The target is a DUF2290 domain-containing protein from Micrococcales.

Target sequence: MPEPLVESFRKEFHDVAVYLIEKSLVDHQNFPARRTRSDDVVVLESDYWKTAPRMQEKVPYSQLYEGAFDASAYDLRFLDGALVQMRYEFSKRSGQLLRSSASFLPSPDLTAYQDDPQLYLRDEVYGDVVDPRVVPVPMRVDFDAGAAVDLHHPHSHMTFGLYEHCRIAVTAAMTPWHFLELVLRSFYRTKDWLGTDELPGPRVKMPKTITPREQELGHFAVPASA

Starting nanobody, numbered sequentially rather than by an antibody scheme: QVKLQESGGGLVQPGGSLRLSCASSVPLDSLTRLGWYRQAPGKQRELVAGIYYDGDLNYADSVKGRFTISRDDAKNTVFLQMNSLTTEDTAVYYCNARRLTRRGLERYWGQGTQVTVSS

Predicted starting complex, target first:
């Protein structure tokens, strides 16, 4: 029997998270669990989503970050304090992804390291992986199977810097593996530090949802099925 | 290890003022964020005010305009000036620091100082 999509997503996150913990790149985690939300909806989420502040509220970034940090409202915390938040909704009937959200929230604490790395460097793994010249940005990917407007609100889209009108089309919904791999490749020296090691996964490709008009603009390609 | 020692708590009347101090065992410029939290009886600990290494500030909505966080690097001390106090400010106030270390982002706490606002 083919594996349910929600289980593939859960295993992708679990396998990457365990790997990152073993490599000391992540120092805190919450593992999302499968939960029945209604007769027709299964969610993959951690407990903090029940009570977490809304992540898209229009507040100063440090207020958003500190709210998530203080409430432990994240699935992963990287060794530099960056937070990852993830939630996925699936149809029970079809097994398809209905909605997803994955966010990367860099720590404002990183500025101190960027300004004066010598205060923090002594034979540390931290200095091998976190480059003080890299200025990470808040980044979010969203998917909604039902609420899309061609070109203006793609089914799958990426937002940089939490700017609410930034919606860069993505070829398909990102799985946990693809999002985490992108974060690691974009903001950390993990290629040099991990050497020839590979992240466990991916386990699944999502169907292509990008439209021809969206492909005529700058867009982000992830591996996708036809 | 970072050690933090609060002082300046006490009993004060509504409308009054207090200044809390937090002495650090390490230079403040080796810490990435300093802050004050408070915990009232039966409630969870909540952020009151924070100051980042670069001087950026964060205040709880309930204290904006009344409380001011500041630091004196020469004295290795963080302050919380609390004005226009109300009974709802009654709590144990904790000094908090964060530091990026080889083991990740670490948090340090003081033992707390009691602030009681009553008529």
């Amino acid at each position: 029997m083919p594996e349910p999509l929600v289980e593939s997503f859960r295993k992708e996150f679990h396998d990457v998270a365990v790997y990152l913990i073993e490599k000391s790149l992540v120092d805190h985690q919450n593992f999302p669990a499968r939960r029945t939300r209604s007769d027709d909806v299964v969610v993959l989420e951690s407990d903090y989503w029940k009570t977490a502040p809304r992540m898209q509220e229009k507040v100063p970034y440090s207020q958003l970050y500190e709210g998530a940090f203080d409430a432990s409202a994240y699935d992963l915390r990287f060794l530099d304090g960056a937070l990852v938040q993830m939630r996925y909704e699936f149809s029970k009937r079809s097994g398809q992804l209905l909605r997803s959200s994955a966010s990367f929230l860099p720590s404002p604490d990183l500025t101190a390291y960027q300004d004066d790395p010598q205060l923090y460097l002594r034979d540390e793994v931290y200095g091998d992986v976190v480059d003080p010249r890299v200025v990470p940005v808040p980044m979010r990917v969203d998917f909604d199977a039902g609420a899309a407007v061609d070109l203006h609100h793609p089914h799958s889209h990426m937002t940089f810097g939490l700017y609410e009108h930034c919606r860069i089309a993505v070829t398909a919904a990102m799985t946990p593996w693809h999002f985490l791999e992108l974060v690691l490749r974009s903001f950390y020296r993990t290629k040099d530090w991990l050497g020839t090691d590979e992240l466990p996964g991916p386990r699944v490709k999502m169907p292509k949802t990008i439209t021809p008009r969206e492909q005529e603009l700058g867009h982000f390609a992830v591996p996708a099925s036809a | 290890q970072v050690k933090l020692q609060e002082s300046g708590g006490g009993l004060v009347q509504p409308g009054g003022s207090l200044r809390l101090s937090c002495a650090s065992s390490v230079p403040l410029d080796s810490l990435t964020r300093l802050g004050w939290y408070r915990q009232a009886p039966g409630k969870q600990r909540e952020l009151v005010a924070g100051i980042y290494y670069d001087g950026d500030l964060n205040y709880a909505d309930s204290v904006k305009g009344r409380f001011t966080i500041s630091r004196d690097d020469a004295k290795n001390t963080v302050f919380l000036q609390m004005n226009s106090l109300t009974t709802e400010d009654t709590a144990v106030y904790y000094c908090n620091a964060r530091r990026l270390t080889r083991r990740g982002l670490e948090r340090y706490w003081g033992q707390g100082t009691q602030v009681t606002v009553s008529s």

Nothing here has been measured: every structure and outcome is a computed prediction.

## Round 1: R33->F/R99->M

The binder's R33 forms a salt bridge with target E66, while its R99 has no steady partner. What does R33->F/R99->M do to the interaction?

It is predicted to loosen it sharply, so the starting design remains the incumbent, our best so far. The variant cannot be placed reliably on the target. Losing the salt bridge is a plausible cause, but either mutation could be responsible.

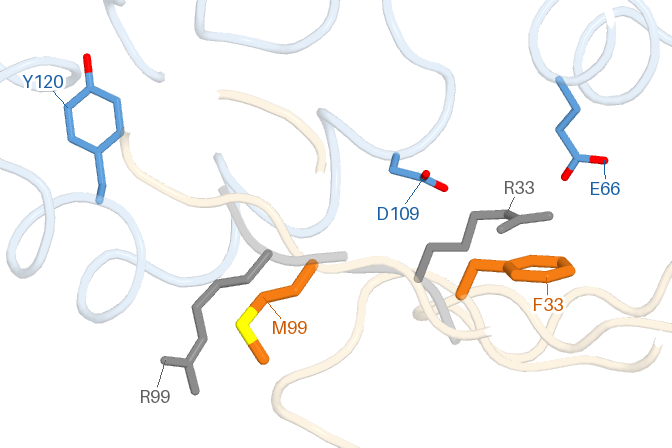
R33->F/R99->M near target E66, D109 and Y120, with old side chains gray, new ones orange and target residues blue. Here and below, any dashes link polar atoms that lie close in one sampled model; a bond that most other predictions lack is treated as absent in the text.

## Round 2: Y53->L/R107->Q

Binder Y53 rests against target A112 and D115; binder R107 lies on target F69 and pairs with D70. Does Y53->L/R107->Q improve or worsen binding?

It worsens predicted binding greatly, and no convincing complex emerges. Neutral glutamine cannot keep the salt bridge, which may matter, though this round cannot separate the mutations.

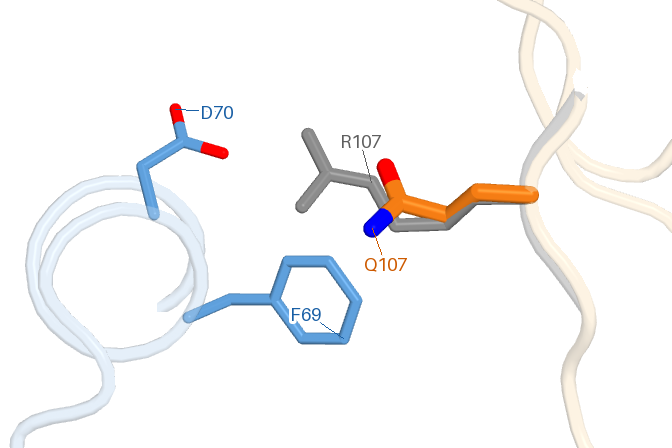
R107->Q laid onto the earlier pose, beside target F69 and D70.

## Round 3: R107->P

Now the binder's R107, partner to target F69 and D70, changes alone. After R107->P, how well does the nanobody bind?

Far less well, the prediction says, and its position becomes uncertain. Proline removes both charge and reach, and may also distort the CDR3 loop.

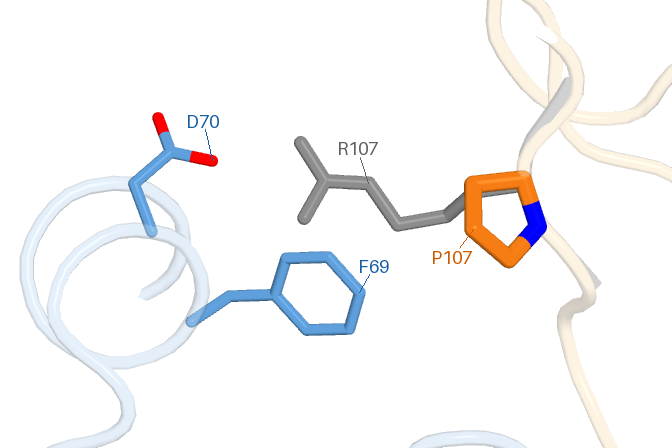
R107->P laid onto the earlier pose, beside target F69 and D70.

## Round 4: L57->E/R102->W

Binder L57 only grazes target S62, and binder R102 brushes target R122 and Y126. Which better describes L57->E/R102->W: stronger than the incumbent, or weaker?

Much weaker in the prediction, with no dependable binding geometry. Such light contacts do not explain the drop. Both mutations make the binder less positive, which may be unwelcome on this acidic surface.

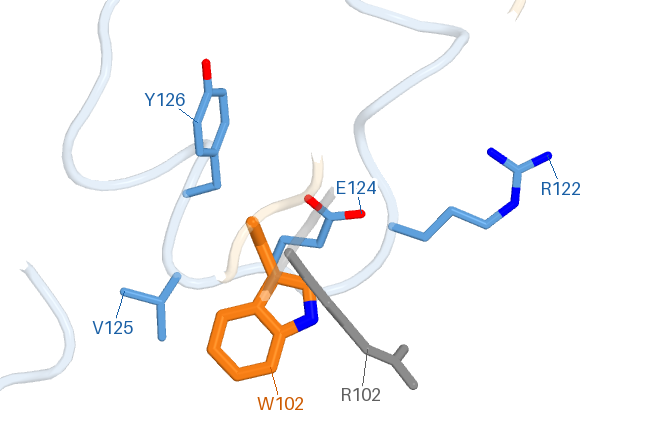
R102->W superimposed on the earlier pose, near target R122, E124 and Y126.

## Round 5: Y53->E/G104->F

Binder Y53 contacts target A112 and D115, while binder G104 skims target D27 and L79. If your budget covers only variants that improve binding, does Y53->E/G104->F qualify?

It doesn't: predicted binding falls steeply, leaving the new contacts unknown. Glutamate may be repelled by target D115, or phenylalanine may not fit where glycine sits.

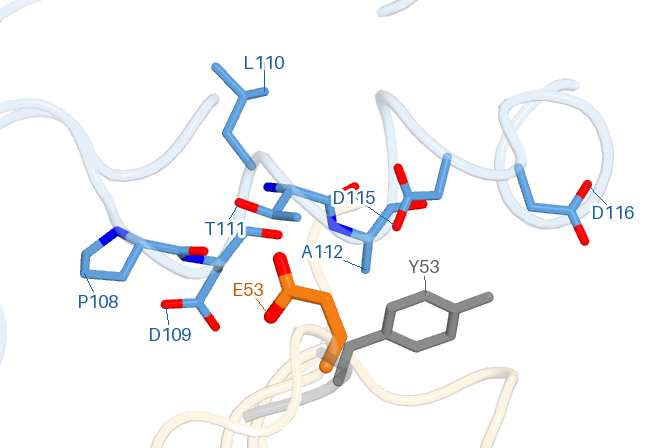
Y53->E laid onto the earlier pose, near target A112, D115 and D116.

## Round 6: T32->I

In the binder's CDR1, T32 hydrogen-bonds to target D109 and touches A112. Would you call T32->I a stronger or weaker binder?

Weaker, by a wide computed margin, and without a trustworthy placement. Isoleucine is branched like threonine but larger and has no hydroxyl, so it probably leaves the aspartate facing a greasy group instead of a bonding partner.

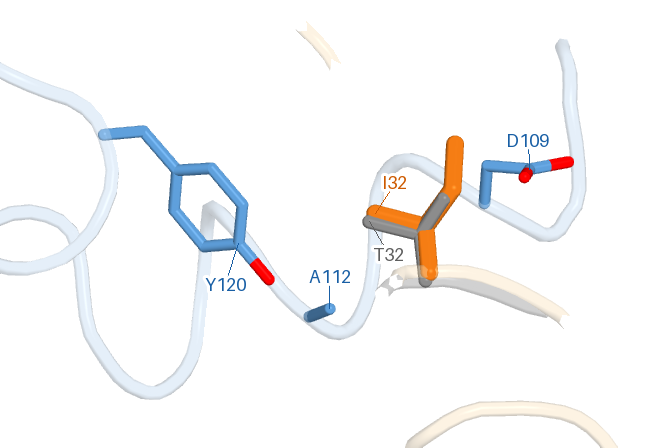
T32->I superimposed on the earlier pose, near target D109, A112 and Y120.

## Round 7: Y52->W

In the binder's CDR2, Y52 nestles against target S62, E66 and P108, and hydrogen-bonds to E66. What does Y52->W do to the interaction?

It loosens the modelled interaction drastically, and the complex is no longer well defined. Tryptophan lacks tyrosine's hydroxyl, and its wider ring may not suit the space.

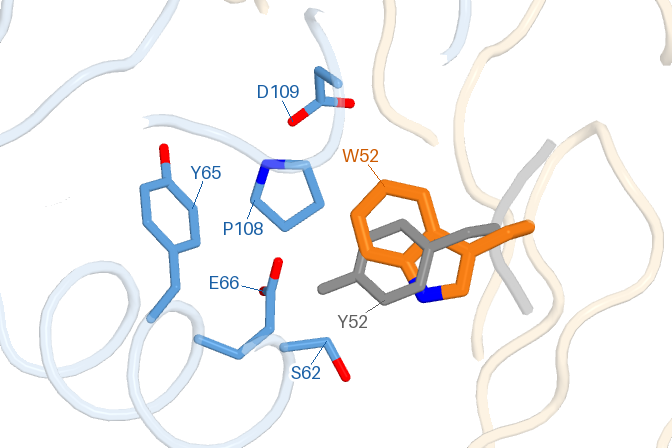
Y52->W among target S62, Y65, E66 and P108.

## Round 8: Y52->F/Y53->I

Binder Y52 offers its hydrogen bond to target E66, and neighboring Y53 leans on target A112 and D115. Does Y52->F/Y53->I help or hurt binding?

It is predicted to hurt badly, with no reliable structure to inspect. Phenylalanine keeps the ring but drops the hydroxyl, again suggesting that group matters, although the isoleucine may share the blame.

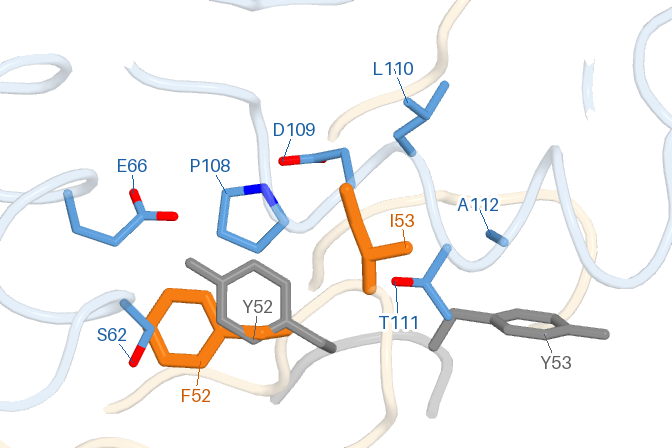
Y52->F/Y53->I laid onto the earlier pose, near target S62, E66, P108 and A112.

## Round 9: L100->H

In the binder's CDR3, L100 sits among target D80, D109, L110, Y120 and Y126. How well does the nanobody bind after L100->H?

Probably far less well: the computed complex is too uncertain to yield contacts. Despite the nearby acids, the target's leucine and tyrosines may favor a nonpolar, aliphatic side chain over a polar ring.

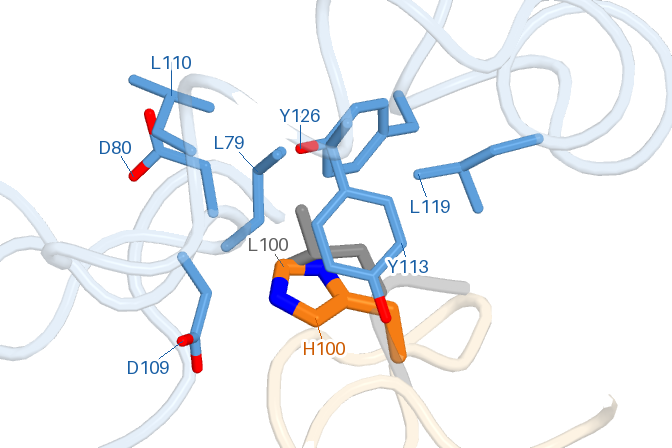
L100->H among target D80, D109, L110, Y113 and Y126.

## Round 10: R103->G

The binder's R103, also in CDR3, makes only glancing contact with target D27. Is R103->G better described as stronger than the incumbent, or weaker?

Stronger in the prediction, and it becomes the new incumbent. G103 merely brushes target D27 and L79, so contacts do not explain the gain. Glycine may let the loop turn more comfortably.

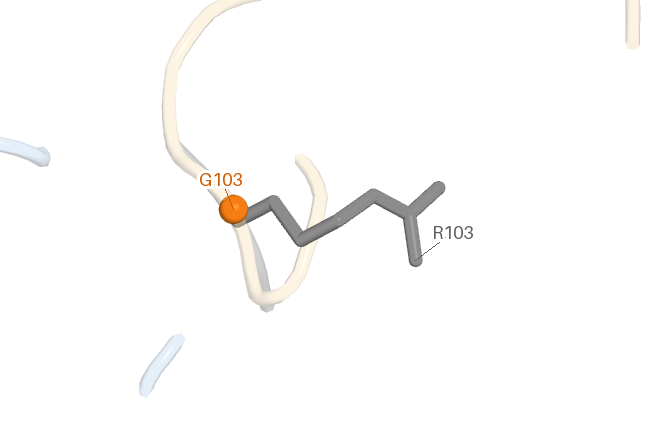
R103->G, with no target residue close enough to draw.

## Round 11: T101->G/G104->L

With G103 carried forward, binder T101 lightly touches target D123 and Y126, and binder G104 skims target D27 and L79. Does T101->G/G104->L earn a place in a budget reserved for improvements?

No, expected binding drops heavily, and the variant finds no clear placement. Both variants that replace G104 fare poorly, hinting that the loop needs glycine there, but each carries a second mutation.

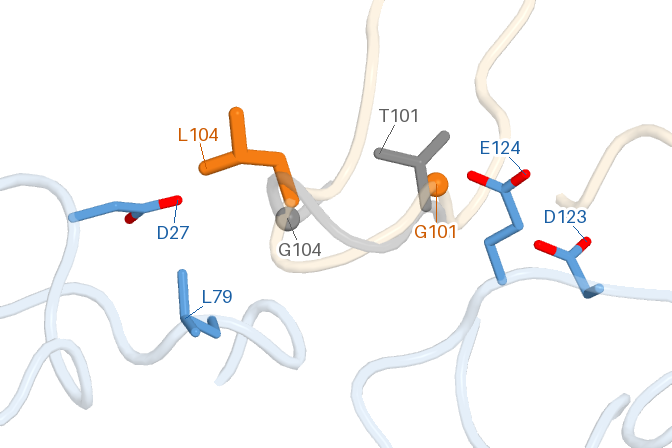
T101->G/G104->L laid onto the earlier pose, near target D27, L79, D123 and E124.

## Round 12: L105->T/R107->Y

Binder L105 presses against target F69, G81 and D109; binder R107 shares F69 and pairs with target D70. Would L105->T/R107->Y make a stronger or weaker binder?

A far weaker one is predicted, with its orientation in doubt. Threonine offers less nonpolar surface and tyrosine cannot form the salt bridge. Either could contribute, though every variant lacking R107 has suffered.

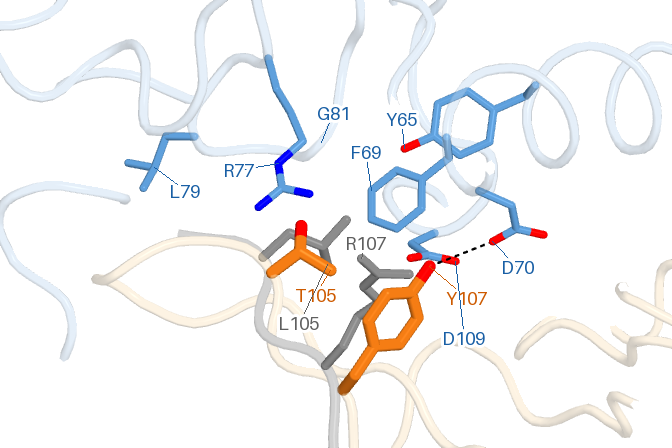
L105->T/R107->Y near target F69, D70, G81 and D109.

## Round 13: R102->K

In the incumbent, R102 just reaches target E124, V125 and Y126. What does R102->K do to the interaction?

Nothing notable: the predicted interaction holds, and the incumbent keeps its arginine. K102 settles against target D123, E124 and V125 without apparent benefit. Either long, positive side chain seems acceptable beside this acidic stretch.

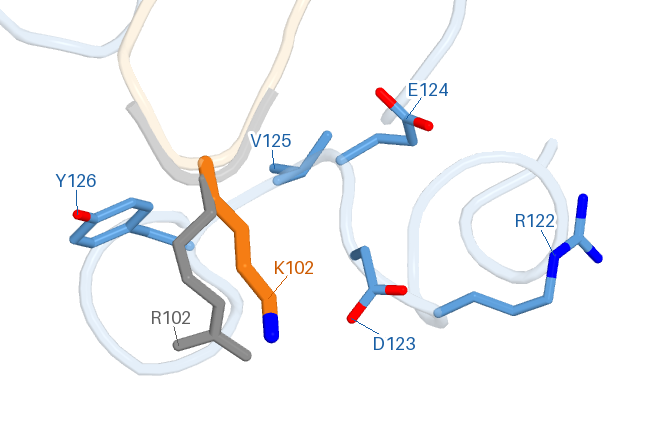
R102->K beside target D123, E124, V125 and Y126.

## Round 14: Y53->L/D54->S

The incumbent's Y53 now contacts target A112 and hydrogen-bonds to D116, while its D54 has no consistent partner. Does Y53->L/D54->S improve or worsen binding?

It improves predicted binding, and both mutations join G103 in the incumbent. L53 keeps the contact with target A112, and S54 rests on target T111. Removing a negative charge near an acidic surface may help, but neither mutation can be credited alone. Leucine's acceptance here also points toward R107->Q as the problem in round 2.

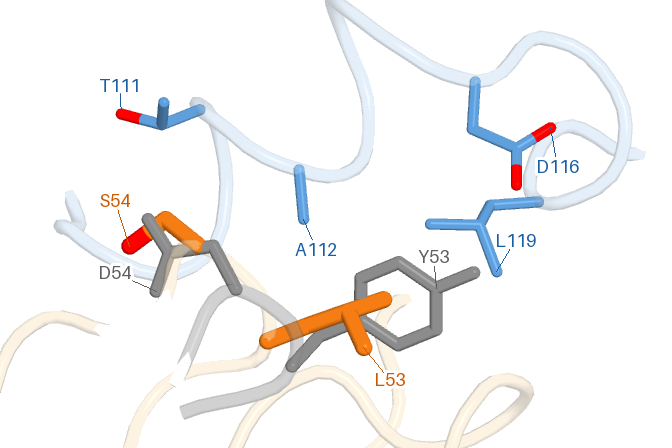
Y53->L/D54->S near target T111, A112 and D116.

## Round 15: L100->W

The incumbent's L100 lies against target D80, Y113 and Y126. After L100->W, how well does the nanobody bind?

Less well, according to the prediction, so leucine stays. W100 touches target D80, D109, Y120 and Y126 and hydrogen-bonds to Y120, but loses Y113. As with histidine, a flat ring may fit this site less well than leucine, even with an added hydrogen bond.

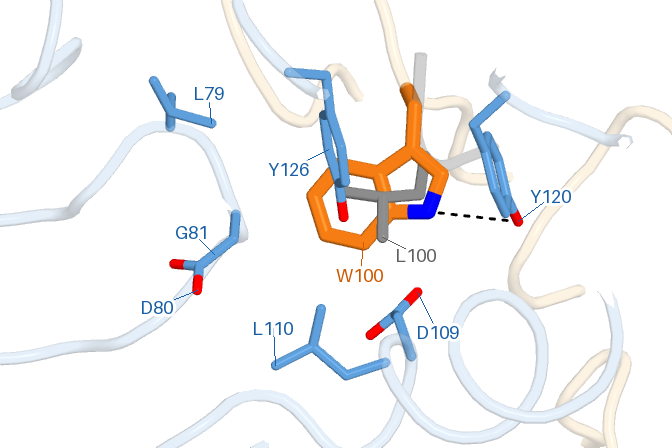
L100->W among target D80, D109, Y120 and Y126.

## What this target wants

The best design carries Y53->L/D54->S/R103->G. It is predicted to bind far better than the start, with moderate confidence in the modelled interface.

Final sequence: QVKLQESGGGLVQPGGSLRLSCASSVPLDSLTRLGWYRQAPGKQRELVAGIYLSGDLNYADSVKGRFTISRDDAKNTVFLQMNSLTTEDTAVYYCNARRLTRGGLERYWGQGTQVTVSS

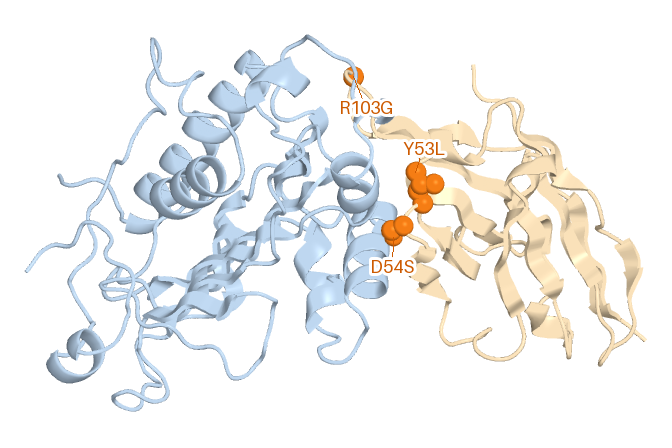
The final complex, with the target pale blue, the binder pale orange and the side chains changed from the start as orange spheres.

The predictions favor a binder that meets the target's acids with positive charges and hydroxyls. Binder R33 and Y52 engage target E66, binder R107 pairs with target D70, and binder T32 hydrogen-bonds to target D109. Single mutations support keeping T32, Y52 and R107, while R33 changes only in a pair. Two untested binder residues complete the network: R98 bridges target E66 and D109, and framework Y37 bonds to target D70.

For nonpolar packing, the predictions favor leucine at binder position 100, against target Y113 and Y126, and less certainly at 105, against target F69. The gains come at the edges: glycine at binder position 103, and leucine with serine at 53 and 54. Position 102 accepts arginine or lysine.

The predictions argue against stripping the central charges and hydroxyls or placing a ring at binder position 100. More tentatively, since the evidence comes from paired mutations, they also disfavor adding acidic residues to CDR2 or bulk at binder G104.